The target is a DUF1488 domain-containing protein from the bacterium *Bosea vaviloviae*.

Target sequence: MALNFPNPVRSFDAGRSCVSFWGSDASLEITFQIEMDALRKLGSGINDSQAQVLDVFDRNRDTILKAAANAYARHRASYHRLTPADF

Starting binder, a nanobody numbered sequentially from its first residue: QVQLVETGGGLVQAGGSLRLSCAASGNNFRILMMGWFRQAPGKQRELVAAIVNSGELHYADSVKGRFTISRDNTKGSVYLQMNSLKPEDTAVYYCAAFVSPIDYPAAMYWGRGTQVTVSS

Predicted starting complex, target first:
């Protein structure tokens, strides 16, 4: 697996109802967006507040990064959307 | 598309200070994060500091306490105040923006870079 995540940066994208982050494959940045529905599957009680959403992301970061790496391993694209089916 | 222009690099003695500036221009996008990466000769590019759209700050451990990132939302600009500079801070510093265009997936955009050289 060549993809790594050397920093914890992630961003709530209200316009797309997702949390966005990236990984690195050598000199390439690979973008990931995890859907709100996937985050709700990982953590209950989210009411769409940015703080609660990011908290669920952070508490489940290892699981989310593993799903991201699996998605990239299946299809080496520069962008991946993570859905509930990926968890 | 977004364009990023860095200024403020240069040569400085160890213990000195520099302030880097980056202006983002363009339309039809939201900025999710702006920040600074650096790449020294023979090394991989690394995150130095970032400010996400929520206002949350991130710093590399090697620069915590010495560097401060700030943002001017009125100008669409991000700044890096670099104090107590060390020779190991010598690198090309790149402004970066993680953006969400209206019609396209989010992606990272890069400036051309500005050289920072810290002499002993």
């Amino acid at each position: 697996m060549a993809l790594n995540f050397p920093n914890p940066v992630r961003s709530f994208d209200a316009g797309r109802s997702c949390v966005s982050f990236w990984g690195s494959d050598a000199s390439l940045e690979i973008t990931f967006q995890i859907e709100m529905d996937a985050l709700r599957k990982l953590g209950s009680g989210i009411n769409d507040s940015q703080a609660q959403v990011l908290d669920v992301f952070d508490r489940n970061r290892d699981t989310i990064l593993k799903a991201a790496a699996n998605a990239y391993a299946r299809h080496r694209a520069s962008y991946h959307r993570l859905t509930p089916a990926d968890f | 598309q977004v364009q990023l222009v860095e200024t403020g690099g240069g040569l400085v003695q160890a213990g000195g200070s520099l302030r880097l500036s980056c202006a983002a221009s363009g339309n039809n996008f939201r900025i999710l994060m702006m920040g600074w990466f650096r790449q020294a000769p023979g090394k991989q590019r690394e995150l130095v500091a970032a400010i996400v759209n929520s206002g949350e700050l991130h710093y590399a451990d090697s620069v915590k306490g010495r560097f401060t990132i700030s943002r001017d939302n009125t100008k669409g600009s991000v700044y890096l105040q670099m104090n107590s500079l060390k020779p190991e801070d010598t690198a090309v510093y790149y402004c970066a923006a993680f953006v969400s265009p209206i019609d396209y997936p989010a992606a990272m955009y890069w400036g051309r870079g500005t050289q920072v050289t810290v002499s002993s």

Nothing here was tested at the bench; the structures and the effects of the edits alike are computed by a prediction model.

The first variant is E56S + S100A, and its predicted affinity is far lower than the starting design's, which remains the incumbent. In the incumbent, Glu56 in CDR2 forms a salt bridge with the target's Arg10, and Ser100 in CDR3 hydrogen-bonds to the target's Asp13 and Arg16. Serine has no charge to offer Arg10, and alanine has no hydroxyl to offer Asp13. The model no longer places either residue reliably, and the pair can't be separated.

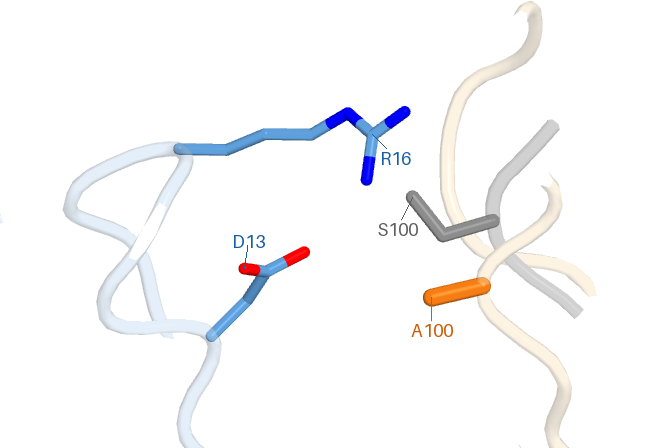
S100A beside the target's Asp13 and Arg16, with the old side chain in gray, the new one in orange and the target's residues in blue. Throughout, dashed lines are the polar contacts of just the one model drawn; the text follows the consensus of the predictions, so the two can differ.

S54N + Y104A is predicted to bind better, and becomes the incumbent. Position 54, in CDR2, only grazes the target: serine reaches Gln50, while asparagine also reaches Leu54. In CDR3, residue 104 hydrogen-bonds to the target's Arg16 through its backbone, and alanine keeps that bond. The tyrosine side chain was probably not essential there. Binder Arg30 also no longer sits close to the like-charged Arg16. Which edit brings the gain is unknown.

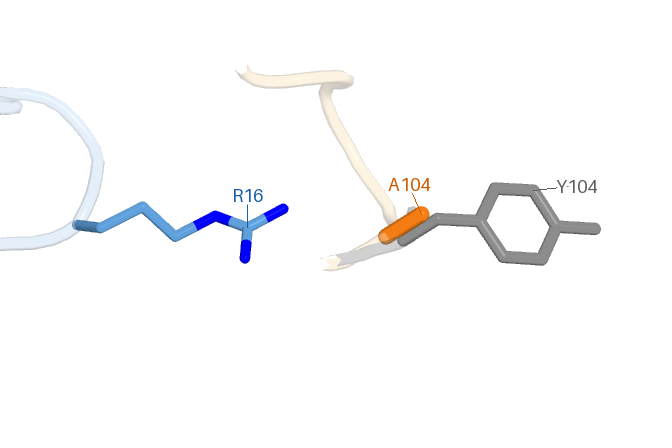
Y104A next to the target's Arg16.

Next comes E56R + P101F, for which computed binding goes down sharply; the incumbent stays. Glu56 was paired with the target's Arg10, and arginine would set positive against positive, a likely reason for trouble. Pro101, in CDR3, gave a backbone hydrogen bond to Arg16, and phenylalanine puts a large aromatic ring there instead. Neither new residue has a dependable position in the model, and the two effects remain mixed.

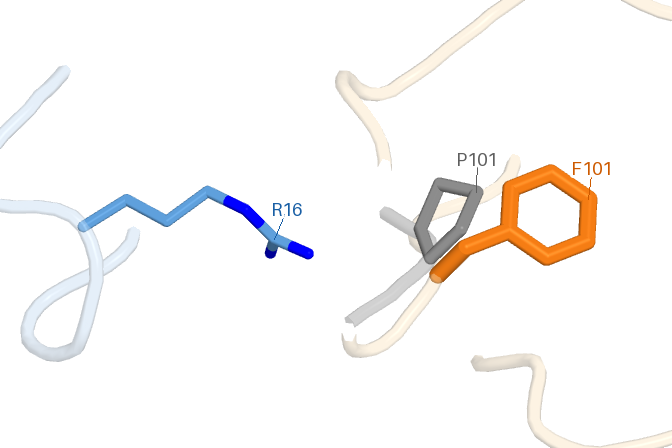
P101F near the target's Arg16.

V52T + D103G also brings a large predicted loss, so it is not carried forward. Val52, in CDR2, packs against the target's Ser11; threonine, similar in shape but more polar, makes only loose contact with Val9, Arg10 and Ser11. In CDR3, residue 103 brushes Arg16 with either side chain. Binder Asn54 even gains packing on the target's Gln50. Weaker packing at 52 may contribute, but these contacts don't account for so large a drop.

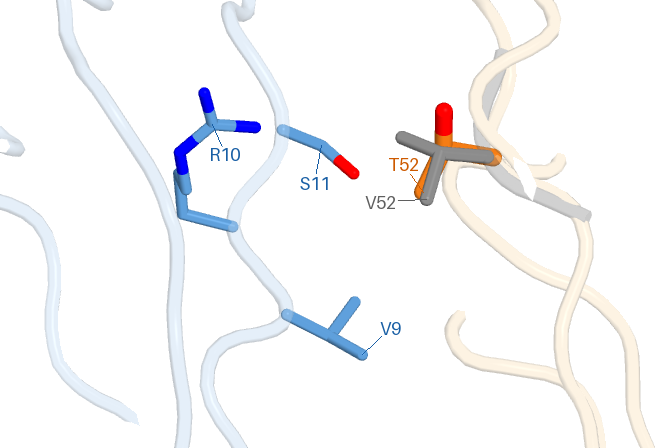
V52T with the target's Val9, Arg10 and Ser11.

M108F is a single edit near the end of CDR3, and it is predicted to bind far worse than the incumbent, which stands. Met108 packs on the target's Trp22. Phenylalanine keeps that contact and adds packing on Glu29, so on paper the interface grows. The listed contacts give no reason for the loss.

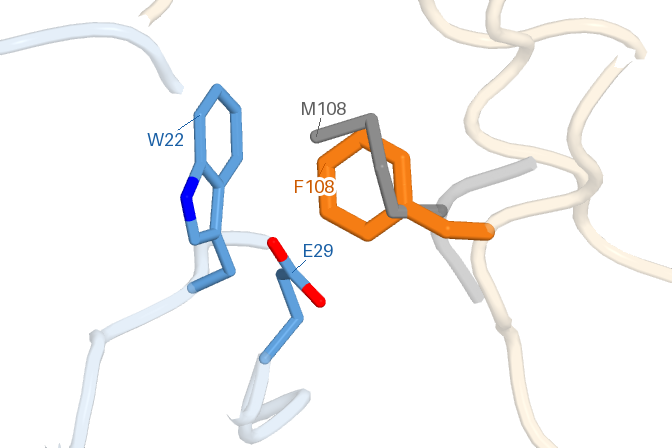
M108F against the target's Trp22 and Glu29.

E56Q changes position 56 alone, and predicted affinity falls steeply; the incumbent is kept. Glutamine is nearly the same size as glutamate and still polar, but it carries no negative charge, so it can't form the salt bridge with the target's Arg10. The model loses its confident placement of the residue. Because so little else changes, the charge itself is the likely requirement.

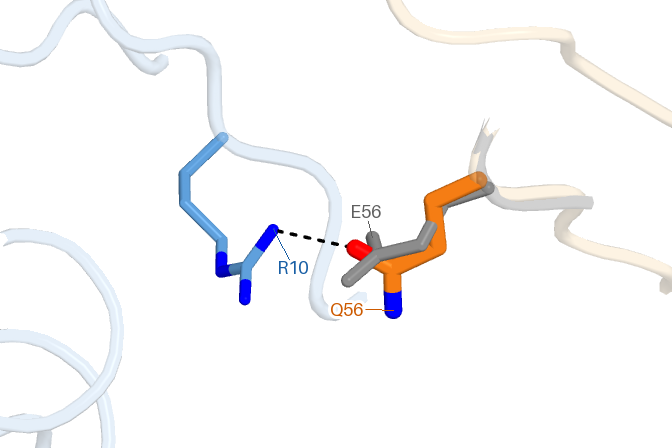
E56Q facing the target's Arg10.

A106G removes a single methyl group in CDR3, and computed binding goes down by a large margin, leaving the incumbent in place. Ala106 makes a backbone hydrogen bond to the target's Thr31. Glycine has a backbone too, but it is the most flexible residue, and the loop may hold that bond less steadily. The variant's own contacts here are too uncertain to read.

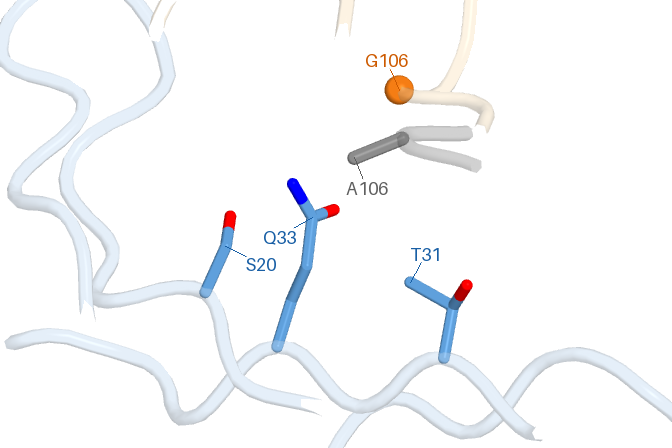
A106G by the target's Ser20, Thr31 and Gln33.

A106Q goes the other way in size at the same position, and it too is predicted to bind far worse, so the incumbent doesn't change. The backbone bond to the target's Thr31 is again no longer seen with confidence. Glutamine is long and polar where alanine was small, and its bulk is a plausible problem.

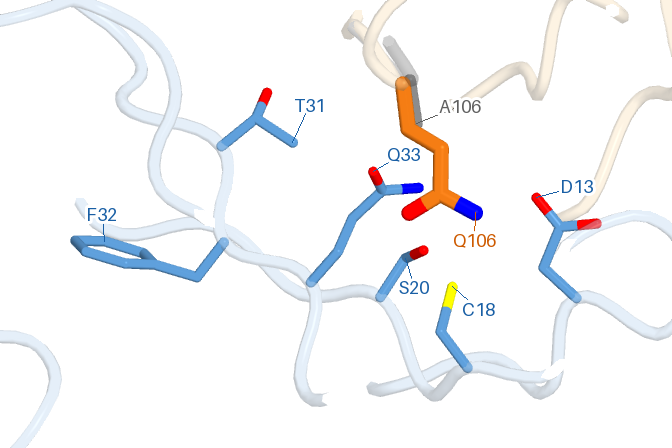
A106Q, laid onto the earlier design's pose, near the target's Asp13, Cys18, Ser20, Thr31, Phe32 and Gln33.

P105L, one position earlier in CDR3, carries a large predicted loss, and the incumbent holds. Pro105 packs on the target's Tyr79. Leucine is also hydrophobic, so greasiness alone seems not to be enough; proline's rigidity may help to hold the loop against the tyrosine. The model gives leucine no trustworthy position.

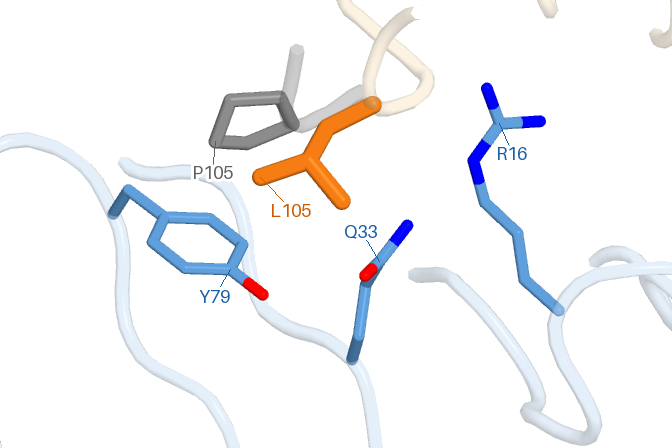
P105L near the target's Arg16, Gln33 and Tyr79.

I102P + A106P + M108F changes three CDR3 positions at once, and it is predicted to bind better, so it becomes the incumbent. Residue 102 gives up a backbone hydrogen bond to the target's Arg16 and is left with a passing touch. Pro106 keeps the backbone bond to Thr31 and adds packing on Gln33 and Tyr79. Phe108 packs on Trp22 and Glu29, just as it did when tried alone. The added packing at 106 may well help, though no variant isolates it. Phe108, a large loss by itself in the earlier loop, is evidently tolerated in this one.

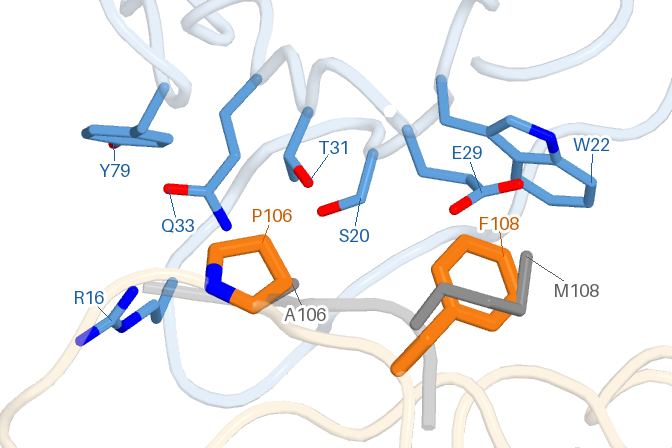
A106P and M108F with the target's Arg16, Ser20, Trp22, Glu29, Thr31, Gln33 and Tyr79.

R30S + L32P + F98Y is predicted to bind far worse, and the incumbent remains. In CDR1, Arg30 forms a salt bridge with the target's Asp13, while Leu32 makes a backbone hydrogen bond to Ser11 and packs on Ser11 and Asp13. In CDR3, Phe98 packs on Ser20, Phe21, Trp22 and Thr31. Tyrosine would bring a polar hydroxyl to that largely hydrophobic contact, one possible cost among three. None of the new residues is placed with confidence.

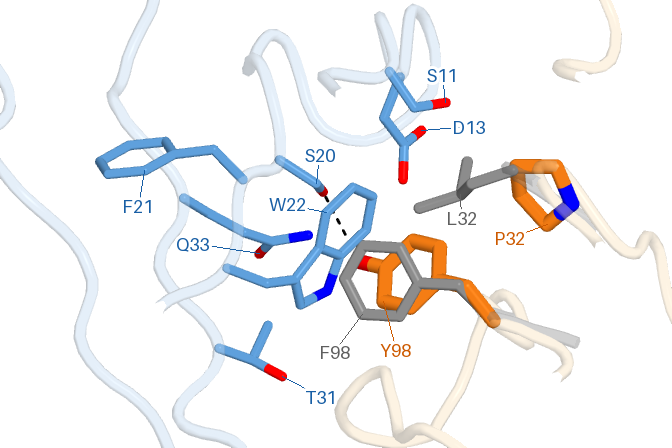
L32P and F98Y among the target's Ser11, Asp13, Ser20, Phe21, Trp22, Thr31 and Gln33.

N54I + E56Y + H58K rewrites much of CDR2, and computed binding drops heavily; it is set aside. Asn54 had only light contact with the target's Gln50 and Leu54, Glu56 held Arg10 by a salt bridge, and His58 packed on Pro8 and Val9. Tyrosine has no negative charge for Arg10, which probably hurts. How much the other two edits matter can't be told, since the new contacts are unclear.

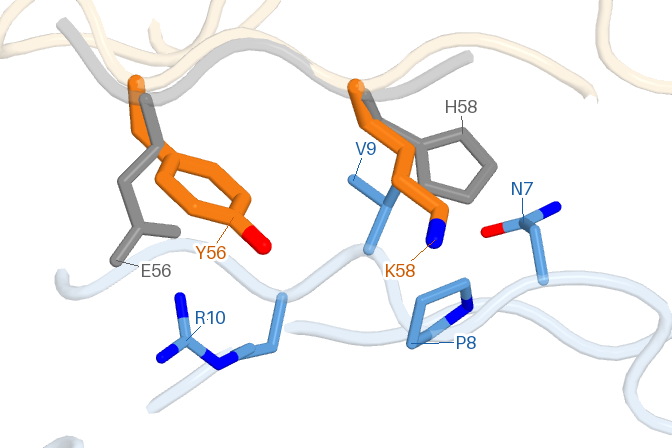
E56Y and H58K near the target's Asn7, Pro8, Val9 and Arg10.

N54Y tests position 54 alone, and its predicted affinity is lower, so asparagine stays in the incumbent. Yet the tyrosine looks busy: it hydrogen-bonds to the target's Arg10, both side chain and backbone, and packs on Gln50 and Leu54. Pro102 also regains a backbone bond to Arg16. Meanwhile, the neighboring Asn53 trades its bond to the backbone of Phe12 for one to Ser11. On balance the contacts don't explain the loss, and more of them is plainly no guarantee.

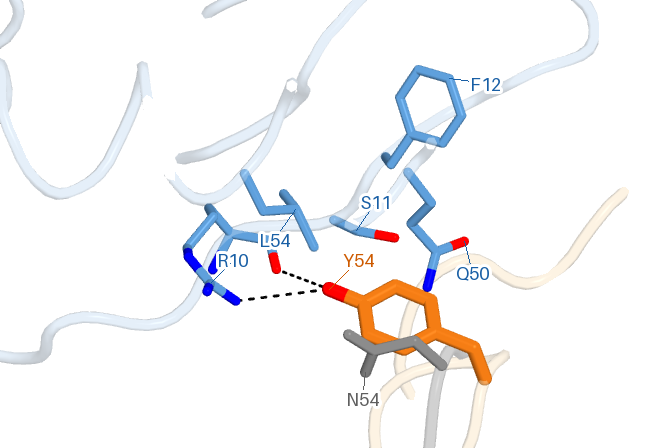
N54Y with the target's Arg10, Ser11, Phe12, Gln50 and Leu54.

M34R swaps a hydrophobic residue in CDR1 for a charged one, and it is predicted to bind better, making it the incumbent. Neither methionine nor arginine has a steady contact with the target. The gain must therefore come from something other than direct contact, perhaps from within the nanobody, but the interface can't show what.

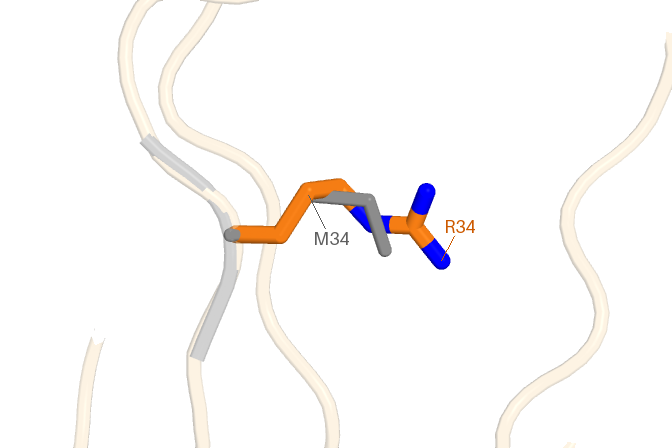
M34R, with no target residue close enough to be drawn.

V52A + P106S suffers a large predicted loss against the incumbent, which is retained. Val52 packs on the target's Ser11, and alanine is smaller, with less to pack. Pro106 holds Thr31 by its backbone and packs on Gln33 and Tyr79; serine is smaller and polar. Less hydrophobic surface at both places may be the cause, but the shares are unknown and the model is unsure of both new residues.

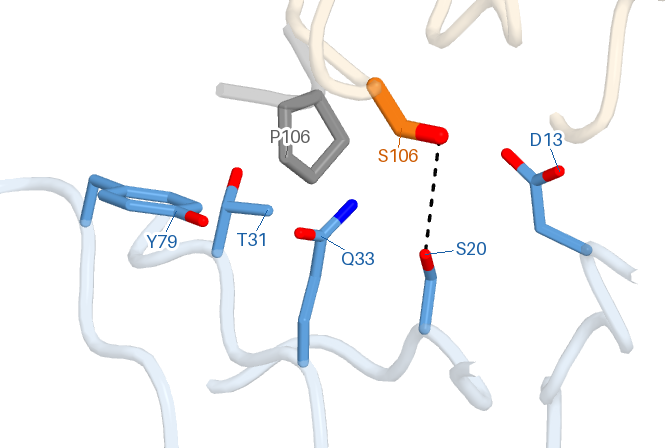
P106S near the target's Asp13, Ser20, Thr31, Gln33 and Tyr79.

With L32K + F98I + S100A, computed binding again goes down by a wide margin, and the incumbent survives. Leu32 touches the target's Ser11 and Asp13, Phe98 packs on Ser20, Phe21, Trp22 and Thr31, and Ser100 now hydrogen-bonds to Asp13 alone. Isoleucine is hydrophobic but not aromatic, so it may suit the target's Phe21 and Trp22 less well. No new contact is reliable, and the blame can't be divided.

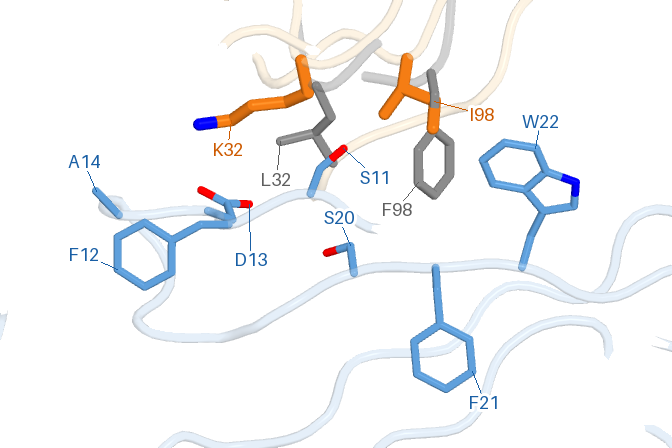
L32K and F98I, laid onto the earlier design's pose, near the target's Ser11, Phe12, Asp13, Ala14, Ser20, Phe21 and Trp22.

R30T + N53H + A104R is predicted to bind worse, and it is not adopted. Threonine at 30 loses the salt bridge with the target's Asp13. His53, in CDR2, keeps the bond to the backbone of Phe12 and adds one to Ser11. Arg104 keeps the backbone bond to Arg16, but brings a second positive charge near it, a possible source of the loss.

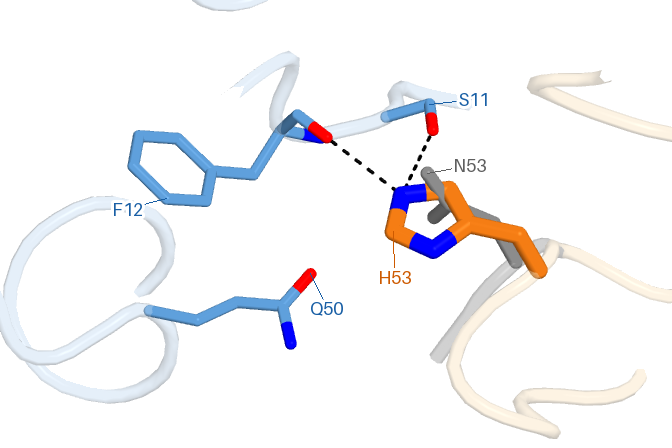
N53H by the target's Ser11, Phe12 and Gln50.

R30S takes position 30 by itself, and predicted affinity is essentially unchanged; the incumbent keeps its arginine. The salt bridge with the target's Asp13 disappears, and serine finds no steady contact to replace it. That bridge, then, seems to contribute little overall, perhaps because it is exposed to water.

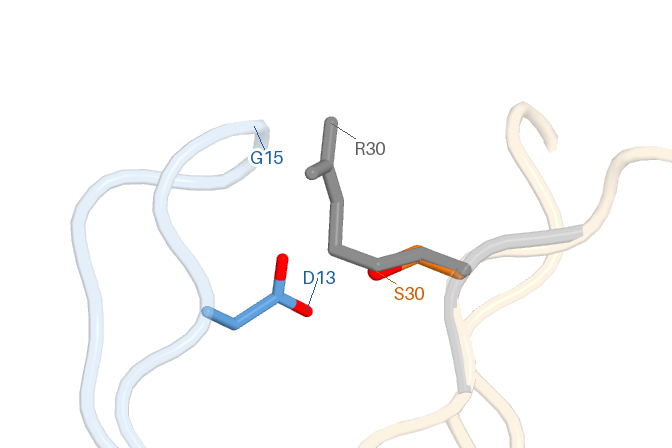
R30S near the target's Asp13 and Gly15.

S100I + P106T is predicted to bind far worse than the incumbent, which is unchanged. Isoleucine replaces the hydrogen bond to the target's Asp13 with packing on Asp13 and Arg16, a poor match of greasy against charged. Thr106 only skims the residues around it, without proline's firm packing on Gln33 and Tyr79. Elsewhere, Leu32 stops packing on Asp13 and His58 on Pro8. The two edits can't be weighed apart.

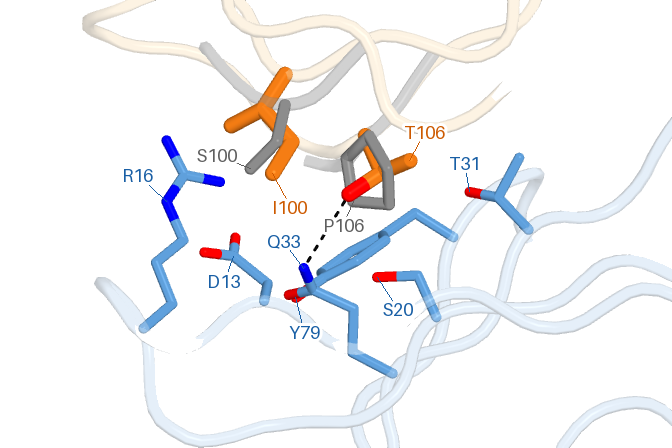
S100I and P106T with the target's Asp13, Arg16, Ser20, Thr31, Gln33 and Tyr79.

The overall best is therefore the M34R variant, which also carries S54N, Y104A, I102P, A106P and M108F, and is predicted to bind far better than the starting design.

Final binder: QVQLVETGGGLVQAGGSLRLSCAASGNNFRILMRGWFRQAPGKQRELVAAIVNNGELHYADSVKGRFTISRDNTKGSVYLQMNSLKPEDTAVYYCAAFVSPPDAPPAFYWGRGTQVTVSS

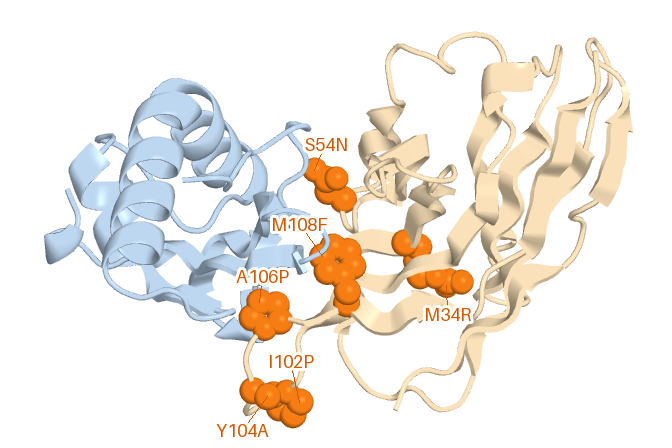
The whole final complex, with the target in pale blue, the binder in pale orange and the side chains that differ from the start as orange spheres.

What do the predictions favor against this target? Most clearly, a negative charge at position 56 to meet the target's Arg10: glutamine alone costs a great deal, and serine, arginine and tyrosine all appear in heavily losing combinations. At 105, facing Tyr79, proline is favored over leucine.

Position 106 is sensitive. Glycine and glutamine each fail in place of alanine, and proline arrives in a winning trio, while serine and threonine appear in losing pairs. A compact, rigid, hydrophobic residue looks best. Phenylalanine at 108 is worth having only with the right loop around it: it loses alone, but belongs to that same trio.

Other preferences are less certain, because the edits came in groups. Phenylalanine at 98, against Phe21 and Trp22, leucine at 32, valine at 52 and a hydrogen-bonding serine at 100 are all best left alone, since every variant that changes them loses heavily. At 104 the backbone does the bonding, so a small alanine is enough, and an added positive charge near Arg16 is a risk.

Some positions are freer or harder to read. Arg30 can become serine at almost no predicted cost. Asparagine at 54 is favored over tyrosine despite tyrosine's extra contacts, and arginine at 34 helps without touching the target. Arg45, which pairs with the target's Glu29, and Met33, which packs on Trp22, were never varied, so their importance remains a guess. Above all, avoid losing the charge at 56, loosening or crowding the loop at 105 and 106, and judging an edit by its number of contacts alone.